# Nanobody variants against a GYD family protein

The nanobody covered a largely helical surface of its target, a GYD family protein, where hydrophobic side chains lay among acidic and polar ones beside a β-strand. All structures and outcomes described here came from computation, and none was measured.

Target sequence: MLTFILLGRLTSLALEQAREFKERDRRAAKIIKDAGGNLVSLYYTYGQYDFVAIIEAPSQDVMTMILIEIGRFSTVCSETLMAMPPDQLYQIIENFPEHER

Starting nanobody: QVQLVESGGGLVQAGGSLRLSCAASGFTFRNYVDGWYRQAPGKQRELVAAISTNGTTMYGDSVKGRFTISRGNAKNTVYLQMNSLSVEDTAVYYCARYGVDESRGGITFLSSYWGQGTQVTVSS

Predicted complex (target, then binder):
């Protein structure tokens, strides 16, 4: 299971339909779940992005397909990052080759 | 120079089958997603099916189990096999290709391209 961070913006159309955000988020979570993933967190933000989401998905390919389907809801994901939990990074560092033998 | 051309639409009776084709030419993307979308009068365009370069597929809820997306061996043709058609499947069907950049470990969509559409009409 891989972790992804979505950095997204809402279109003008989506902002005009603010009453529908809760249902859109529920539908997005269902899409993610049906694809074998999980919506871990969602925050609406100020600044250059309108929302940030943390999503788990079984592969980068599956995550791409989720993004295609979610994009139907008048959202623009400006960037999607593949993320690593800190403990996973710590394990990688501990396994760095140090000796030839 | 890039082009997507749909074909195979037409009139079909409810319960019948139809196969749509989308010919892609002029593209240089290494990674991409092809999709079929449809739009009925008075409704929003909706995803019908999508297929990645690795063959992973996704289907809209209303077509699961009835429609199958596939790609030809040369990867320049995308098919949509539509079985058990009903009047609710009547729409203009569009082929689309989305370029995908995964070179930095994340996912970035490049350009998207759309065909002109093909009409599918299901009569009762």
């Amino acid at each position: 299971m891989l972790t992804f961070i979505l950095l997204g913006r809402l279109t003008s159309l989506a902002l005009e339909q603010a009453r529908e955000f809760k249902e859109r988020d529920r539908r997005a979570a269902k899409i993610i779940k049906d694809a074998g993933g999980n919506l871990v967190s969602l925050y609406y933000t100020y600044g250059q992005y309108d929302f940030v989401a943390i999503i788990e998905a079984p592969s980068q390919d599956v995550m791409t397909m989720i993004l295609i389907e979610i994009g139907r809801f008048s959202t623009v994901c400006s960037e999607t990052l593949m993320a690593m939990p800190p403990d996973q990074l710590y394990q990688i560092i501990e396994n760095f080759p140090e000796h030839e033998r | 120079q890039v082009q997507l051309v749909e074909s195979g639409g037409g009139l079909v009776q409810a319960g019948g089958s139809l196969r749509l084709s989308c010919a892609a030419s002029g593209f240089t993307f290494r990674n991409y997603v092809d999709g079929w979308y449809r739009q009925a009068p008075g409704k929003q365009r909706e995803l019908v099916a999508a297929i990645s370069t690795n063959g992973t597929t996704m289907y809209g809820d209303s077509v699961k189990g009835r429609f199958t997306i596939s790609r030809g061996n040369a990867k320049n043709t995308v098919y949509l096999q539509m079985n058990s058609l009903s009047v609710e499947d009547t729409a203009v069907y569009y082929c689309a290709r989305y370029g995908v950049d995964e070179s930095r470990g994340g996912i970035t969509f490049l350009s998207s391209y759309w065909g002109q559409g093909t009409q599918v009409t299901v009569s009762s």

Numbering is sequential along each chain, with no antibody scheme. At the start, CDR1 and CDR2 lay over the target helix around D61 and M65, while CDR3 ran along target Q60, T64, L67 and I68 and reached T80 in the strand. All substitutions were in the binder, and each mutant was built on and compared with the template, the best design up to that point.

1. Applied to the starting nanobody, M58L+Y98I was predicted to be highly detrimental to binding. M58 in CDR2 had rested on target M65 and I66, and Y98 in CDR3 on target I68. The mutant could not be placed reliably. Both replacements were still hydrophobic, so reach or shape may have been the problem.

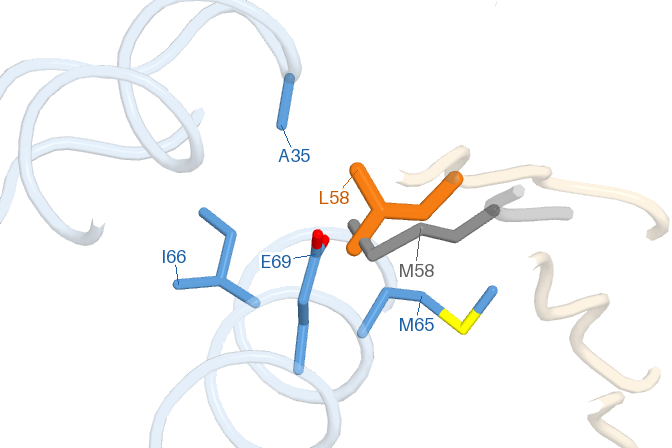
M58L beside target A35, M65, I66 and E69, with the old side chain gray, the new one orange and target residues blue. Each close-up shows one of several predicted models, with close polar atoms joined by dashes; the discussion ignores those that don't recur across predictions.

2. The short version for G106S+I107H: much worse predicted binding. In CDR3, the G106 backbone had hydrogen-bonded to target Q60, while I107 nestled among target F4, Q60, M63, T64, L67 and T80 and paired with the T80 backbone. No dependable complex emerged. A polar imidazole plausibly suited that partly hydrophobic pocket poorly, though the serine could have contributed.

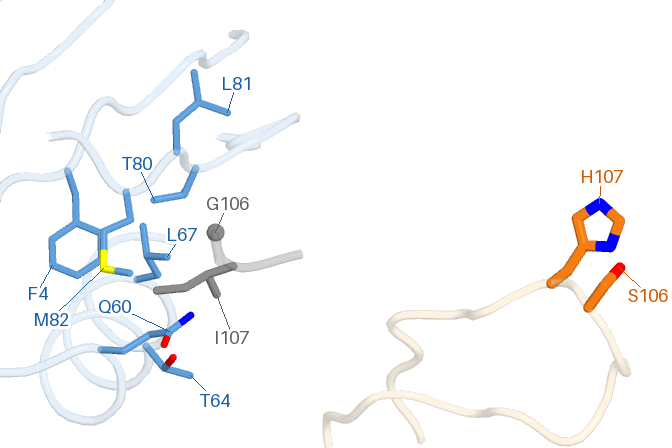
G106S+I107H laid onto the template's pose, near target F4, Q60, L67 and T80.

3. With E102D+G106R, binding was expected to increase, and this mutant became the template. The shorter D102 gave up a hydrogen bond to target T64 and bonded to Q60 instead, despite lying near the like-charged target D61. R106 lost glycine's backbone bond to Q60 but lay against target E79 and L81, forming a salt bridge with E79. Binder G105 also gained a main-chain hydrogen bond with target M82. Closer engagement of the strand probably helped, although neither substitution was tested alone.

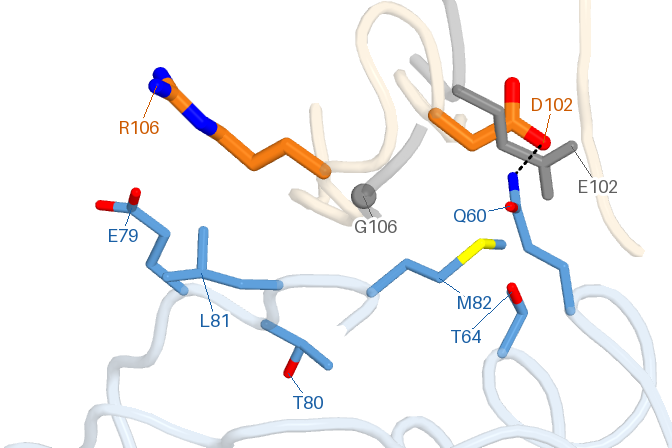
E102D+G106R with target Q60, T64, E79, L81 and M82.

4. On this new template, R106Q+I107S was predicted to be severely damaging to binding. Glutamine could not keep the salt bridge to target E79, and serine offered little to fill the space between target F4, M63 and L67. That explanation rested on chemistry, since the mutant's position on the target was uncertain.

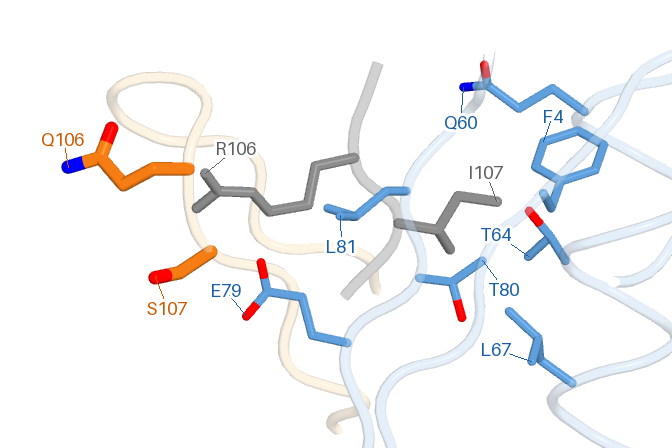
R106Q+I107S superposed on the template's pose, with target F4, L67, E79 and L81.

5. For V33W+M58Q+G105L, the predicted result was much weaker binding. V33 in CDR1 had touched target M65 and I68, M58 had also leaned on M65, and G105 had paired with target M82. No convincing arrangement was found. Tryptophan may have crowded the helix, glutamine may have been too polar for the methionine, or leucine may have strained CDR3.

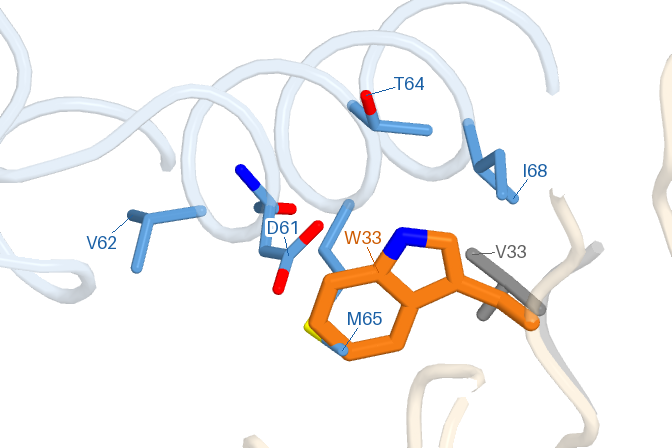
V33W laid onto the template's pose, facing target T64, M65 and I68.

6. Once I51V+G105M was introduced, binding was expected to decrease. Position 51 in CDR2 only grazed target M65 with either side chain. M105 kept the main-chain bond to target M82 and added packing against it, so the contacts did not explain the loss. Perhaps the loop favored glycine's backbone freedom.

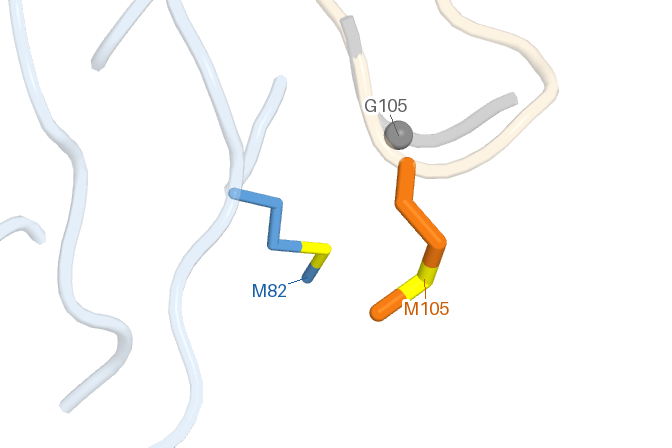
G105M next to target M82.

7. R106K+I107V was predicted to be detrimental to binding. K106 preserved both the salt bridge to target E79 and the packing on L81. V107, however, held only target L67, losing F4, Q60, M63 and T80 along with the backbone pairing, and binder D102 lost a hydrogen bond to Q60. The contacts pointed to valine, which seemed too short to seat the loop.

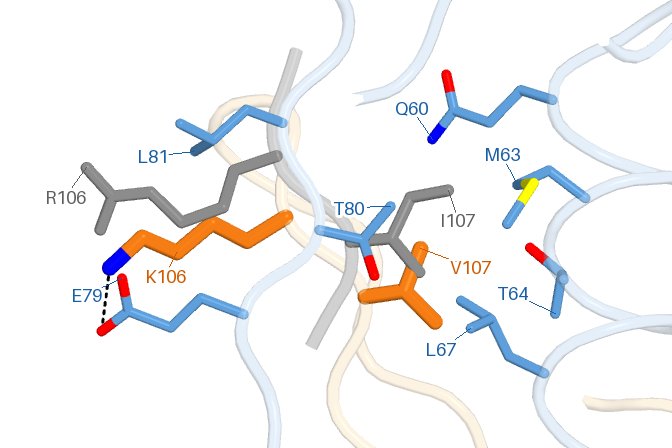
R106K+I107V among target Q60, M63, L67, E79, T80 and L81.

8. In brief, V100Y+I107N meant far poorer predicted binding. V100 in CDR3 had sat against target T64, where a tyrosine ring may have been too large. Asparagine put a polar amide in place of the isoleucine that had met target F4, M63 and L67. No trustworthy complex was available to check either idea.

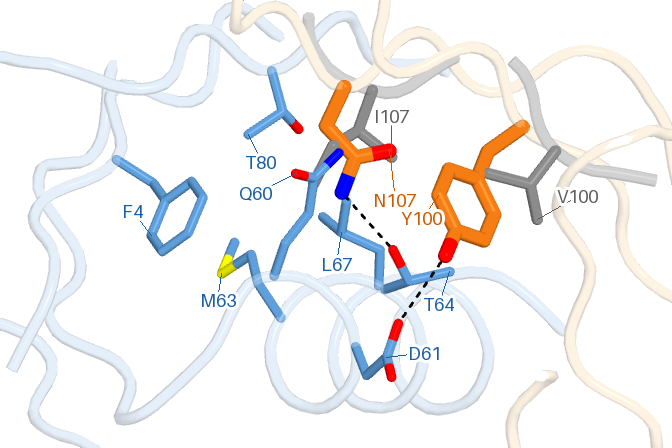
V100Y+I107N with target F4, M63, T64 and L67.

9. With N54F+D102Y+F109L, binding was expected to rise, and all three substitutions were carried forward. In CDR2, F54 exchanged a hydrogen bond to target D61 for packing against it. Y102 lost aspartate's hydrogen bonds to target Q60 but still lay against that residue, bonded to T64 and removed a negative charge near target D61. L109 kept target L67 and I68 while letting go of T64. Relief of charge repulsion was a plausible contributor, but the credit could not be divided.

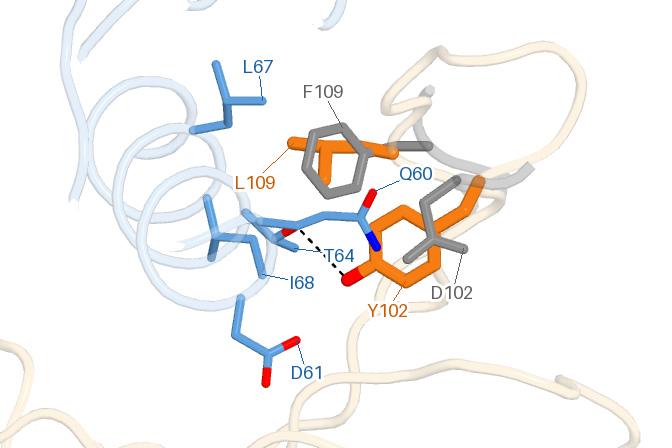
D102Y and F109L against target Q60, D61, T64, L67 and I68.

10. Applied to that template, V100G+Y102F was predicted to weaken binding greatly. Both positions had engaged target T64: glycine removed the side chain that packed there, and phenylalanine removed the hydrogen-bonding hydroxyl. Losing both may have loosened CDR3 from the helix, although the mutant gave no reliable binding geometry.

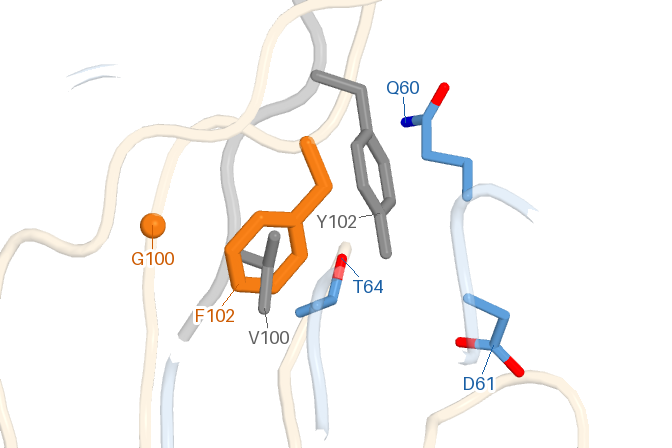
V100G+Y102F beside target Q60, D61 and T64.

11. The short version for T56A+Y102K: worse predicted binding. T56 in CDR2 had hydrogen-bonded to target D61 and packed against it and M65, whereas alanine scarcely reached them. K102 traded tyrosine's contacts with target Q60 and T64 for a salt bridge to target D61, and framework Y37 gained packing and a hydrogen bond with target E69. The new contacts apparently did not repay those lost.

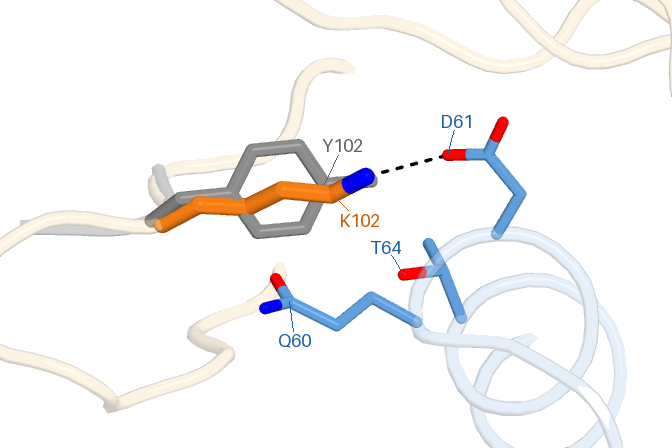
Y102K near target Q60, D61 and T64.

12. Once V33E+Y102H+I107T was made, binding was expected to fall steeply. The nanobody had no well-defined placement. Glutamate brought a charge to a position that had faced hydrophobic target M65 and I68, histidine may not have reached target T64 as tyrosine did, and threonine was smaller and more polar than the isoleucine by target F4. Any of these could have hurt.

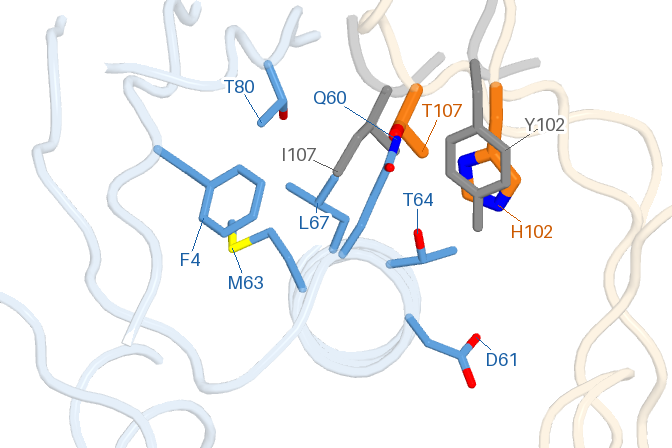
Y102H and I107T with target F4, Q60, M63, T64 and L67.

13. M58Y+I107Q was predicted to be very harmful to binding. A rigid ring replaced the flexible methionine on target M65, and an amide replaced the hydrocarbon among target F4, M63 and L67. Both may have disturbed hydrophobic packing, but the modelled complex was too uncertain to show it.

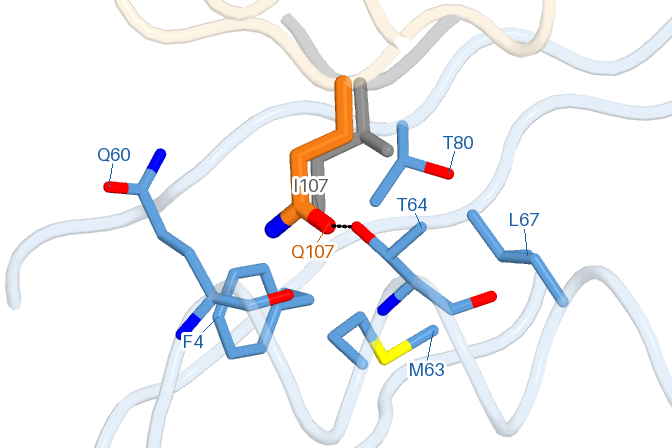
I107Q among target F4, M63, T64, L67 and T80.

14. For Y102I+I107Q, the computed outcome was much weaker binding. I102 only brushed target Q60 and lost the hydrogen bond to T64. Q107 kept contact with Q60 and the backbone pairing with target T80, and it hydrogen-bonded to T64, but its packing on F4, M63, T64, L67 and T80 was gone. Binder Y37 gained a hydrogen bond to target E69. Added hydrogen bonds seemed a poor exchange for packing, though either substitution could have been costly.

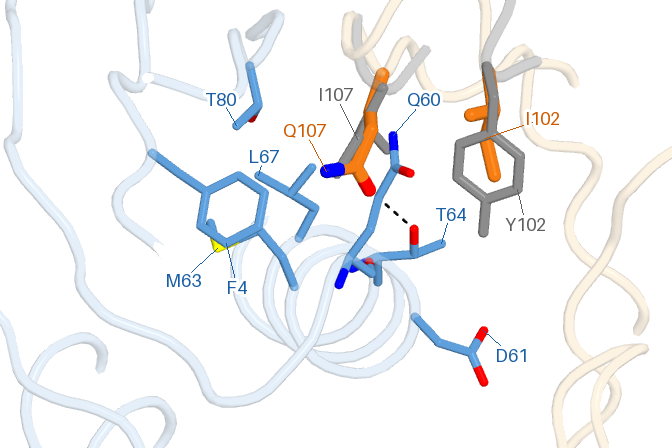
Y102I+I107Q with target F4, Q60, M63, T64, L67 and T80.

15. With A50V+Y98K+Y102T, binding was expected to drop below the template's. V50 in CDR2 made fuller contact with target M65, and K98 still lay on target I68. T102 stayed against target Q60 but no longer bonded to T64. That missing bond, or a charge beside hydrophobic I68, may have outweighed the extra packing.

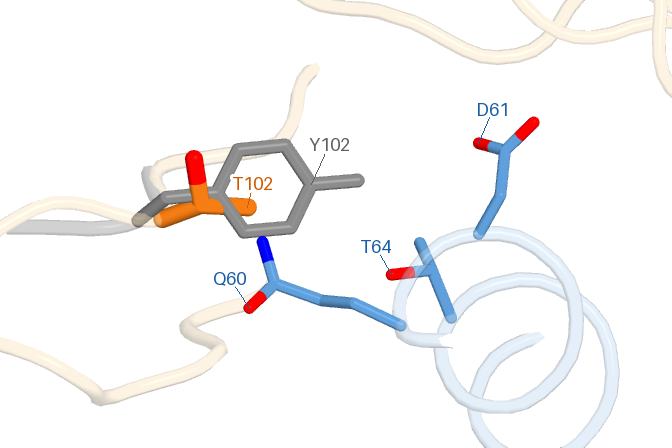
Y102T beside target Q60, D61 and T64.

16. D101S+L109I was predicted to be roughly neutral for binding, and the template was kept. Position 101 in CDR3 made no consistent contact with the target as either residue. I109 covered target L67 and I68 as leucine had, suggesting that this patch accepted either branching pattern.

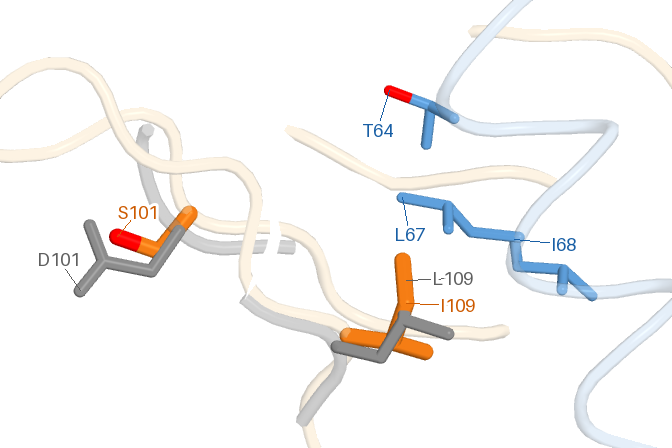
D101S+L109I with target T64, L67 and I68.

17. The short version for F54N+R106K: better predicted binding, making this mutant the template. N54 recovered the hydrogen bond to target D61, a more natural partner for an amide than for a phenyl ring. In the preceding template R106 had packed on target L81 without a salt bridge, whereas K106 kept L81 and also paired with E79. Either polar contact could have helped. The result also supported the suspicion that valine, more than lysine, had hurt mutant 7.

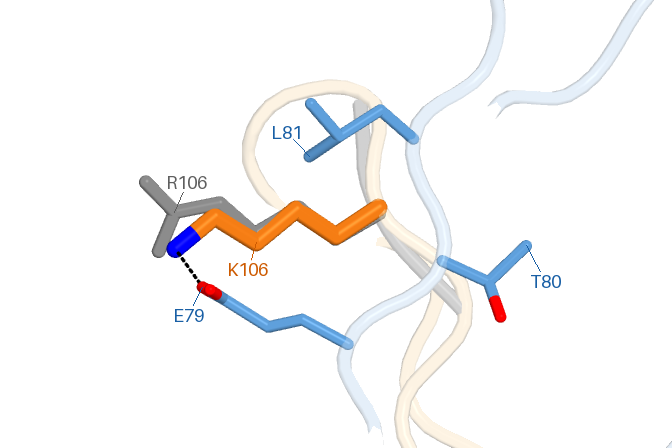
R106K beside target E79, T80 and L81.

Mutant 17 was the best design overall. It differed from the start by E102Y+G106K+F109L, had a confidently modelled interface, and was predicted to bind far better than the starting nanobody.

Final nanobody: QVQLVESGGGLVQAGGSLRLSCAASGFTFRNYVDGWYRQAPGKQRELVAAISTNGTTMYGDSVKGRFTISRGNAKNTVYLQMNSLSVEDTAVYYCARYGVDYSRGKITLLSSYWGQGTQVTVSS

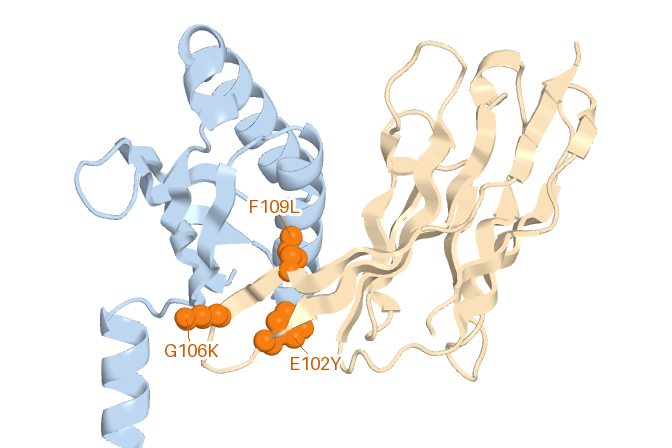
The whole final complex, with the target pale blue, the binder pale orange and side chains that differ from the start as orange spheres.

Against this target, the predictions favored a CDR3 that joined the helix to the neighboring strand. Binder I107 sat at the center, filling the pocket by target F4, M63 and L67 and pairing with the T80 backbone. Beside it, the preferred residues were glycine at 105, bonded to target M82, and a long positive side chain at 106, facing target E79 and L81. Tyrosine at 102 and valine at 100 suited the surface around target Q60 and T64.

Along the helix, the favored designs met target M65, L67 and I68 with hydrophobic or aromatic groups from binder V33, M58, Y98 and a leucine or isoleucine at 109. They surrounded target D61 with small hydrogen-bond donors, binder S52, N54 and T56. Framework contacts with target K30, E69 and R72 completed the rim.

The predictions most consistently disfavored a smaller or more polar residue at binder position 107. Mutants that altered binder V33, T56, M58, Y98, V100 or G105, or replaced Y102, also fared worse. Because substitutions always came in combination, each of these single-position preferences remained an inference.